# Shaping a minibinder against an acyl-CoA thioesterase

The target is an acyl-CoA thioesterase from Pseudomonadota, or possibly one domain of it. Its binding site spans an exposed β-strand edge, a neighbouring helix and nearby loops. The 92-residue binder pairs its first strand with that edge and sets its second and third helices alongside.

Target sequence: MDAYGHLNNTLYFRFFEQARVEWIEQLGFPVRSEAESGPVIIHADCTFLIPVNYPATAEVRLYAGRPGRSSLMTWYELYVEGDERMYASGSAKVVWMHVETGKSAPLPDSVRALFPD

Starting binder: SIAKELEKAVKKGYPYLILYIRISVEKFEKLERMMEEAEKEVKKEVEKLKGLSKKEKEKLVAAILAALKREALAKMIAKGEAEIEVNLGKNQ

Co-folded model of the target and the binder:
């Protein structure tokens, strides 16, 4: 909570990250897996539309698409329970990278299969 | 803007996954602060271990912290303080 009693701007990114981690774990890539490659964020942004006042229950929705050879776009919306207005939106570009070298790696087949086109 | 990009992706029929997390802001903020403190303690304990490289220690720290956070979130879900729902596939 910031000095004005609102949700701290850095916590929005933590909400988005939590959604992303949960999704990627459900796809079979738990955080710190033994796989040779793993997801890394190379860009993230957030637009703060309406300040969140405490107390509140946040609802975060995660979207994914635009797969490339090694990359994937994710998008986020944040709502507050009881209110239809969108409080924040965000995006993050995810790249699969080889753990040992730090160089980009192809999207895993299981991830690419989620986007058949 | 990001909202416009999302709208364009949906209108073009990009496949997307909707994952939903509902959680008390206050309790999530407490969890994040607890995790920051836990990181300090876990790093200190893992640093004492012998026979592990720096990379191996970093990997172990991350794994322990992920497990601790997953356990804390599971307890919040069991108490009705959080909810996570995953839709892994587009549908027809």

All structures and binding outcomes here come from computation, not experiment. Each trial alters the working design, the best so far. Changes are always to the binder, and target residues are identified as such.

## Trial 1

Binder I2, in the first helix, has no lasting target contact, while loop residue V86 rests against target Q26. What do I2N and V86D do?

Prediction: The modelled interface improves, and this becomes the working design. Neither new residue holds a steady contact, although binder Y20 now meets target R61. The contacts offer no clear explanation.

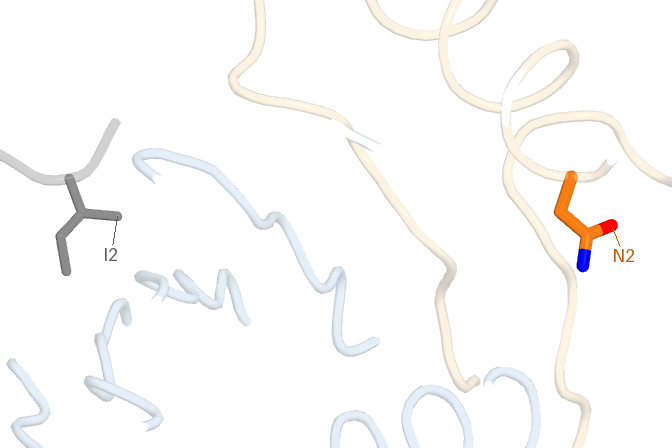
I2N, with the old binder overlaid on the new pose and no target residue near enough to draw; close-ups show old side chains in gray, new ones in orange and target residues in blue. Here and below, any dashes link polar atoms that lie close in one sampled model; the text counts only contacts that most of the models share.

## Trial 2

In the third helix, K55 hydrogen-bonds to the backbone of target E100, and A66 touches target V31. How do K55R and A66L fare?

Prediction: The pair is predicted to be neutral and is not kept. R55 bonds to the backbone of target V99 instead, and L66 still meets V31, so similar contacts seem to replace the old ones.

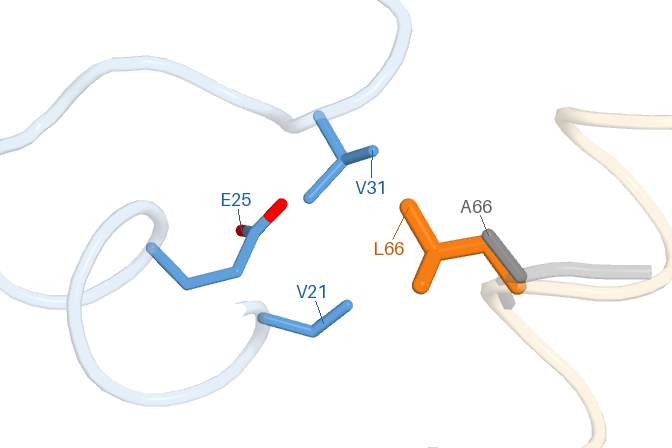
A66L beside target V21, E25 and V31.

## Trial 3

Binder E29 lies against target L11 and hydrogen-bonds to target Y54 and the M1 backbone. Binder K69 hydrogen-bonds to target Q18. What follows from E29V and K69L?

Prediction: Predicted binding is reduced, and the working design stands. Both new side chains only graze the target. Neither can form hydrogen bonds, which probably accounts for the loss.

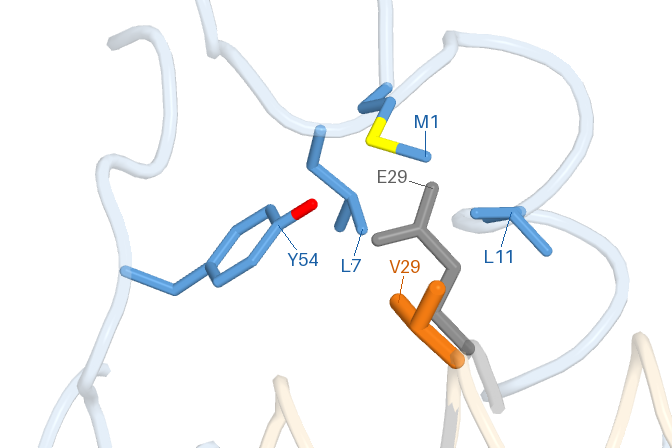
E29V with target M1, L7, L11 and Y54.

## Trial 4

On the binder's first strand, L19 contacts target A19, E22, W23 and L62, and I21 contacts target Q18, A19 and E22. Binder E26 meets target Y54, P55 and the A56 backbone. What is the effect of L19W, I21L and E26I?

Prediction: The variant is a poorer predicted binder and is dropped. W19 reaches target Q26 but loses its backbone bond to L62. Among side-chain contacts, L21 keeps only Q18 and I26 only Y54. Disturbed strand pairing and thinner packing may both contribute.

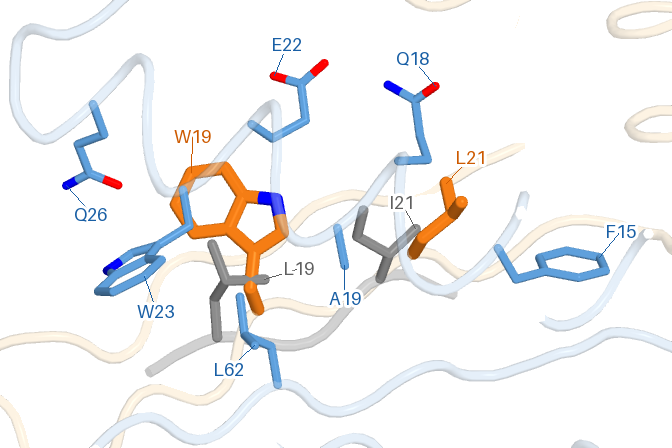
L19W and I21L near target F15, Q18, A19, E22, W23 and L62.

## Trial 5

Binder Y16 pairs with the backbone of target A64 and touches target F115. L19 sits between the target's helix and strand, and E32 forms a salt bridge with target R14. How do Y16R, L19W and E32Y perform?

Prediction: The modelled interface deteriorates, so none is kept. R16 trades F115 for a salt bridge with target D117, W19 extends to target Q26 with its backbone bond intact, and Y32 hydrogen-bonds to R14. The new contacts may not repay the lost F115 packing and R14 charge pairing.

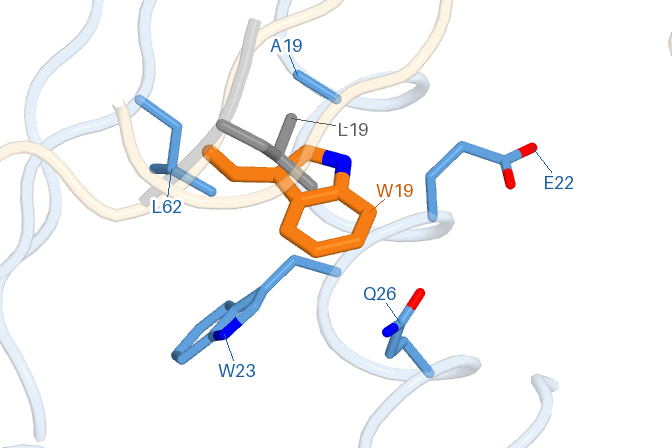
L19W among target A19, E22, W23, Q26 and L62.

## Trial 6

Binder E26 lies along the target's Y54–A56 loop, while K59 only brushes target V99. What happens with E26T and K59P?

Prediction: Predicted binding is essentially unchanged, and the working design stays. T26 retains just a faint touch on Y54, while P59 settles against target S33. Either the effects cancel or neither position matters much here.

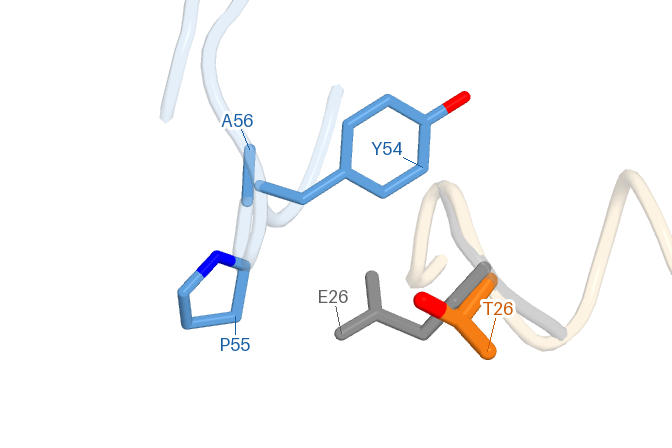
E26T next to target Y54, P55 and A56.

## Trial 7

Binder K55 bonds to the backbone of target E100, K69 bonds to target Q18, and R70 forms a salt bridge with target E25. What do K55F, K69I and R70N do together?

Prediction: They are predicted to destabilize the complex and are discarded. F55 leans on target V99, I69 loses the Q18 bond, and N70 makes only a hydrogen bond to E25. Removing positive charges from a helix facing acidic residues is a plausible cause.

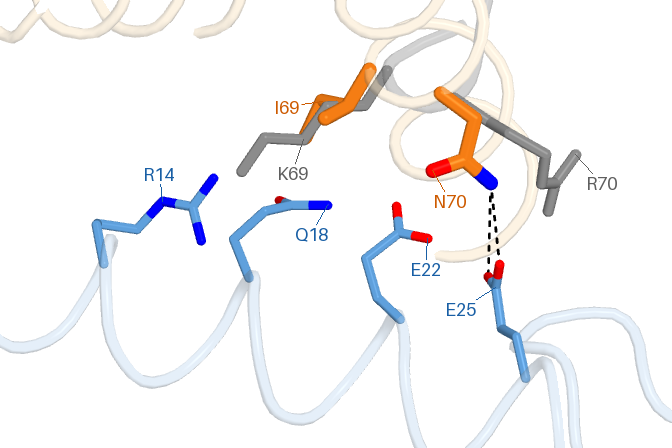
R70N and K69I facing target R14, Q18, E22 and E25.

## Trial 8

Binder E32 touches target L11 and pairs its charge with target R14, and A63 rests on target R32. How does the complex respond to E32D and A63F?

Prediction: The pair is predicted to be deleterious and is set aside. Both positions keep their partners, salt bridge included, though binder L19 loses its packing with target L62. The shorter acid or the bulky ring might shift the fit, but the contacts do not settle this.

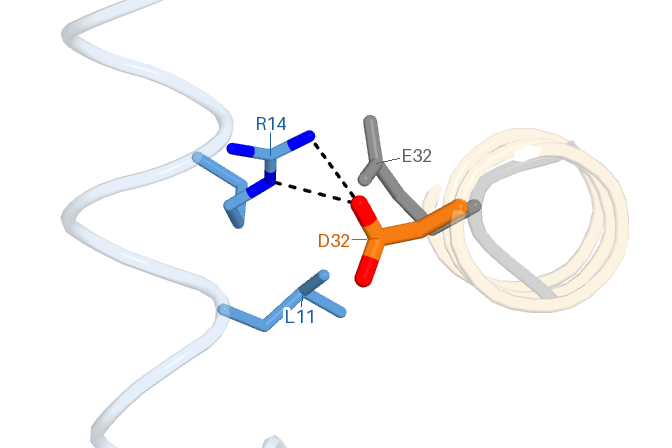
E32D with target L11 and R14.

## Trial 9

Binder Y16 touches target F115, and L19 touches target A19, E22, W23 and L62. Both make backbone bonds to the target strand. What comes of Y16I and L19V?

Prediction: Predicted binding is improved, and both changes are carried forward. The backbone bonds and most packing remain, though V19 no longer reaches E22. Binder L17 gains contact with target R61, and Y20 a hydrogen bond to target E59. Isoleucine and valine are β-branched and favor strands, which may help the pairing.

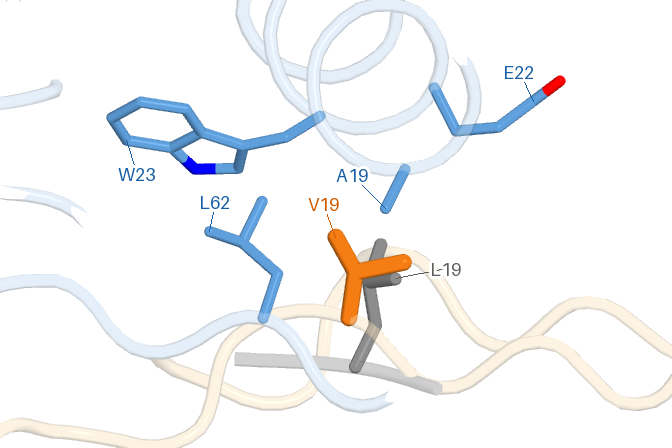
L19V among target A19, E22, W23 and L62.

## Trial 10

Binder L60 makes no lasting target contact, and L73 lightly touches target Q18 and E22. What is expected of L60K and L73K?

Prediction: The modelled interface deteriorates, and both leucines stay. K60 remains out of contact. K73 forms salt bridges with target E22 and E25, but the binder's K69–Q18 bond and R70–E25 bridge to the target disappear. The new lysine may be competing with its neighbours.

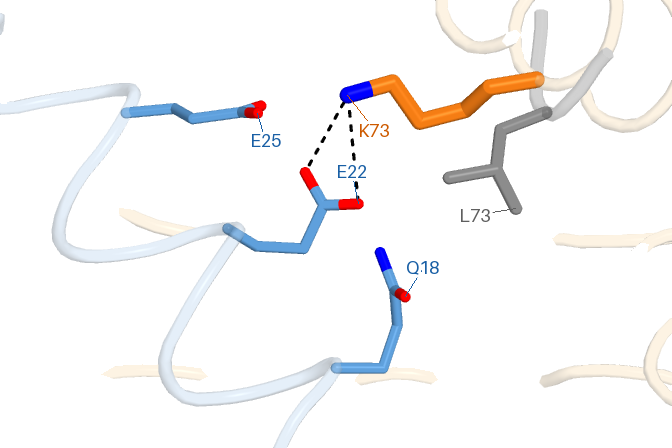
L73K near target Q18, E22 and E25.

## Trial 11

Binder I16 pairs with target A64 and touches target F115, while A66 meets target V31. How do I16V and A66S compare?

Prediction: They are predicted to be neutral and are not adopted. V16 keeps the backbone bond but loses F115, while S66 keeps V31 and adds a hydrogen bond to target E25. The loss and gain may balance.

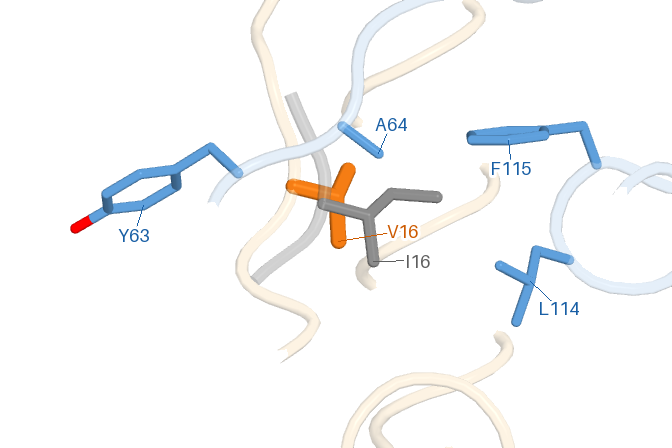
I16V with target Y63, A64, L114 and F115.

## Trial 12

Binder S1 and L60 have no steady partners on the target, and V19 nestles against target A19, W23 and L62. What results from S1Y, V19W and L60W?

Prediction: This is a far poorer predicted binder and is rejected. Y1 finds no partner, W60 meets target S33, and W19 spreads to target E22 and Q26. Binder Y20 and R22 lose their hydrogen bond to target E59 and contact with target T57, respectively. Every variant with W19 has scored poorly, suggesting excess bulk, although it never appears alone.

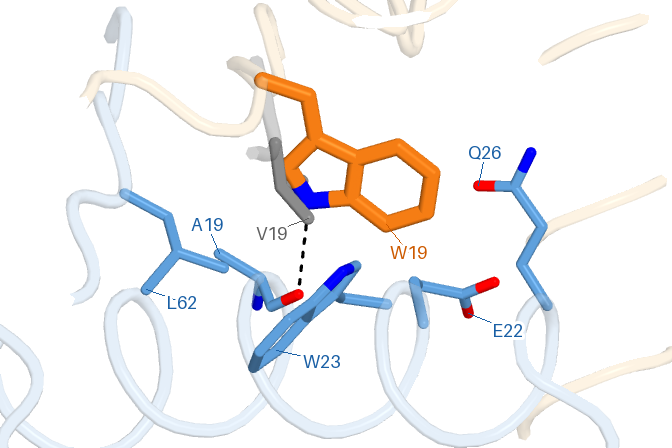
V19W against target A19, E22, W23, Q26 and L62.

## Trial 13

Along the first strand, P15 touches target Y63 and W75, I18 touches target W23, L62 and A64, and I21 touches target Q18 and A19. What do P15A, I18S and I21M bring?

Prediction: The set is predicted to be beneficial and becomes the working design. A15 keeps W75, S18 keeps only its backbone bond to L62, and M21 lies against target F15, Q18 and V60. Binder Y14 gains a backbone bond to target R66, while N2 and L6 reach target G90 and Y63. Removing proline may let the strand pairing extend, and flexible methionine may fit the hydrophobic patch, but no change is tested separately.

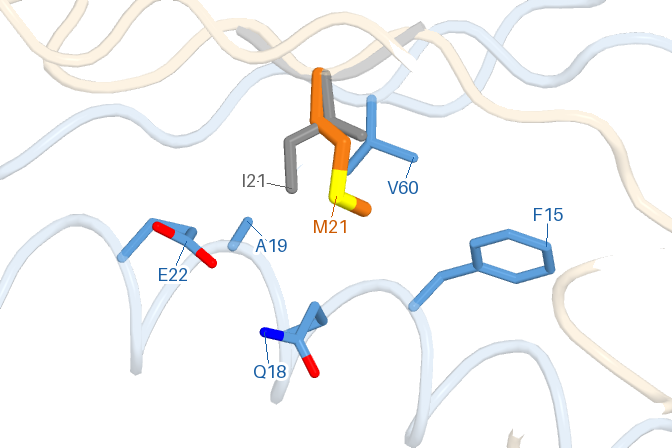
I21M among target F15, Q18, A19, E22 and V60.

## Trial 14

Binder A15 rests on target W75, and K69 hydrogen-bonds to target Q18. What is the outcome of A15R and K69P?

Prediction: Predicted binding is greatly reduced, so neither is retained. The binder shifts: R15 meets target L114 and F115, P69 loses the Q18 bond, and the first helix loses contacts with target Y63, E77 and M86. Arginine may be too large here, and proline may distort the third helix.

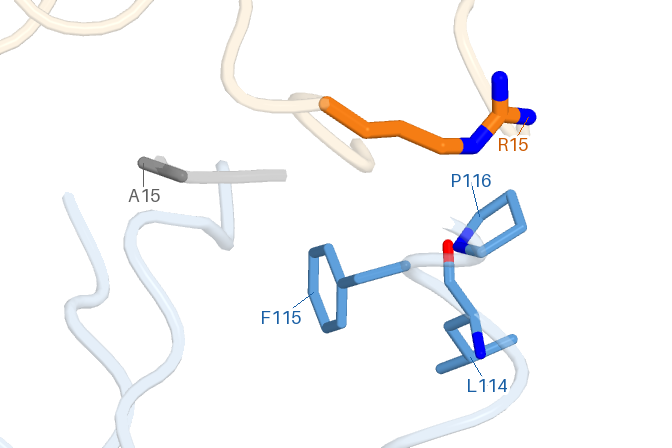
A15R near target L114, F115 and P116, with the old binder overlaid on the new pose.

## Trial 15

Binder V19 contacts target A19 and W23, and E32 forms a salt bridge with target R14. How do V19N and E32D fare?

Prediction: They are predicted to destabilize the complex and are dropped. N19 keeps W23 and its backbone bond but loses A19, and binder Y20 loses its bond to target E59. Polar asparagine may suit this hydrophobic spot poorly. D32 keeps the bridge, yet also featured in trial 8's decline, so it may share the blame.

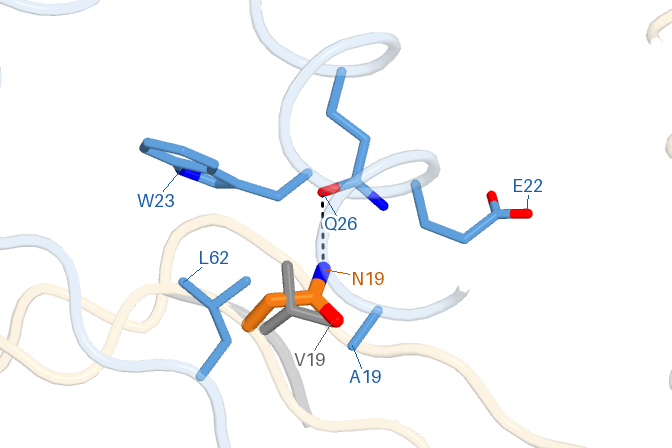
V19N with target A19, E22, W23, Q26 and L62.

## Trial 16

Binder N2 now hydrogen-bonds to target D45 and touches target G90, while A15 meets target W75. What do N2H and A15P do?

Prediction: The variant is a poorer predicted binder, and the working design holds. H2 loses the D45 bond, P15 only skims target A64, and binder Y14 no longer pairs with target R66. Proline's constrained backbone may cut the strand pairing short.

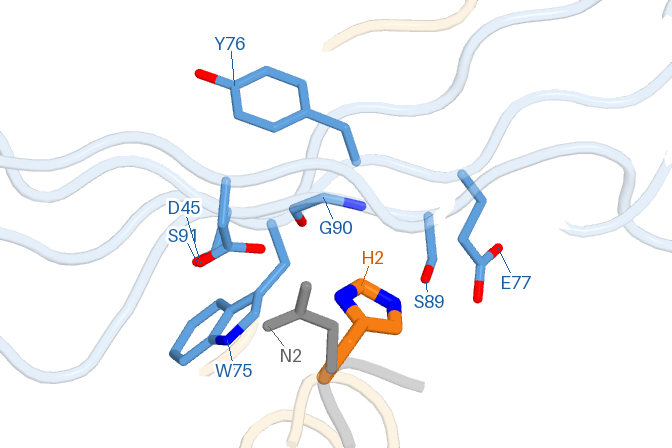
N2H near target D45, W75, E77, S89 and G90.

## Trial 17

Binder S24 grazes target A56 and T57. V25 sits among target F15, Y54, A56 and A58, with a backbone bond to A56. What follows from S24H and V25D?

Prediction: The pair is predicted to be strongly deleterious and is discarded. The binder cannot be placed reliably, so its new contacts are unknown. Putting a charge into a hydrophobic pocket is a likely cause, though H24 may contribute.

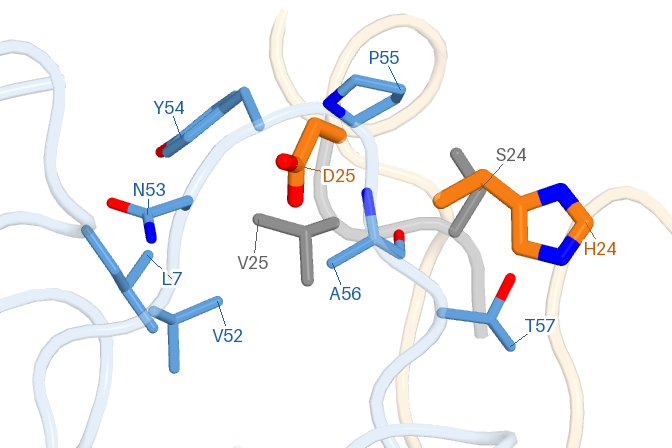
V25D and S24H near target L7, Y54, P55, A56 and T57, with the variant overlaid on the earlier design's pose.

## Trial 18

Binder N2 bonds to target D45, A15 touches target W75, and K69 bonds to target Q18. What is the effect of N2I, A15P and K69R?

Prediction: The modelled interface deteriorates sharply, and the changes are not kept. I2 has no steady contact, and R69 loses Q18 while lying near the like charge of target R14. P15 touches target Y63 and W75, but binder Y14 again loses its bond to target R66. The lost hydrogen bonds probably add up.

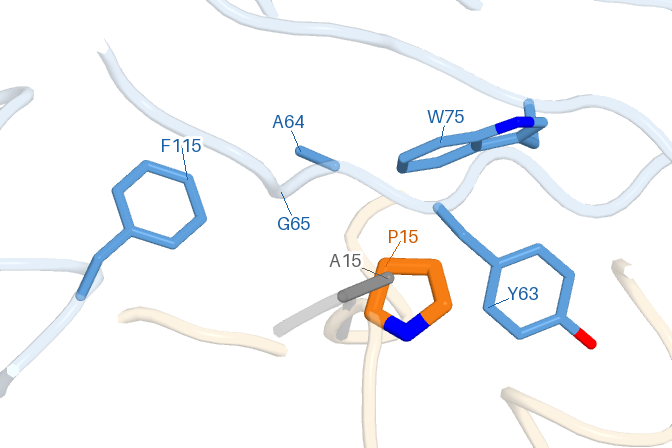
A15P with target Y63, A64, G65, W75 and F115.

## The final design

The best design comes from trial 13 and carries I2N, P15A, Y16I, I18S, L19V, I21M and V86D. It is a far better predicted binder than the start, with a confidently modelled interface.

Final binder: SNAKELEKAVKKGYAILSVYMRISVEKFEKLERMMEEAEKEVKKEVEKLKGLSKKEKEKLVAAILAALKREALAKMIAKGEAEIEDNLGKNQ

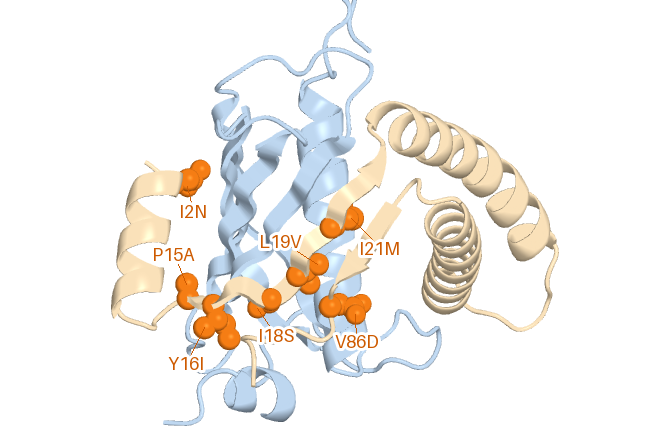
The whole final complex, with the target pale blue, the binder pale orange and side chains that differ from the start as orange spheres.

## What this target wants

The predictions favor a long run of backbone bonds from binder positions 14–25 to target A56–R66. Along it, they favor alanine at 15, a β-branched hydrophobic residue at 16, valine at 19 near target W23, and methionine at 21 and valine at 25 near target F15. Position 18 accepts a small serine.

Around this core, they favor polar partners: binder N2 for target D45, E29 for Y54 and M1, E32 for R14, K69 for Q18, and R70 for E22 and E25. Positions 26, 59 and 66 appear more tolerant.

The predictions disfavor proline or arginine at 15, tryptophan or asparagine at 19, aspartate at 25, an added lysine at 73, and replacing E32 or K69. Because every trial combines changes, these preferences for individual positions remain inferences.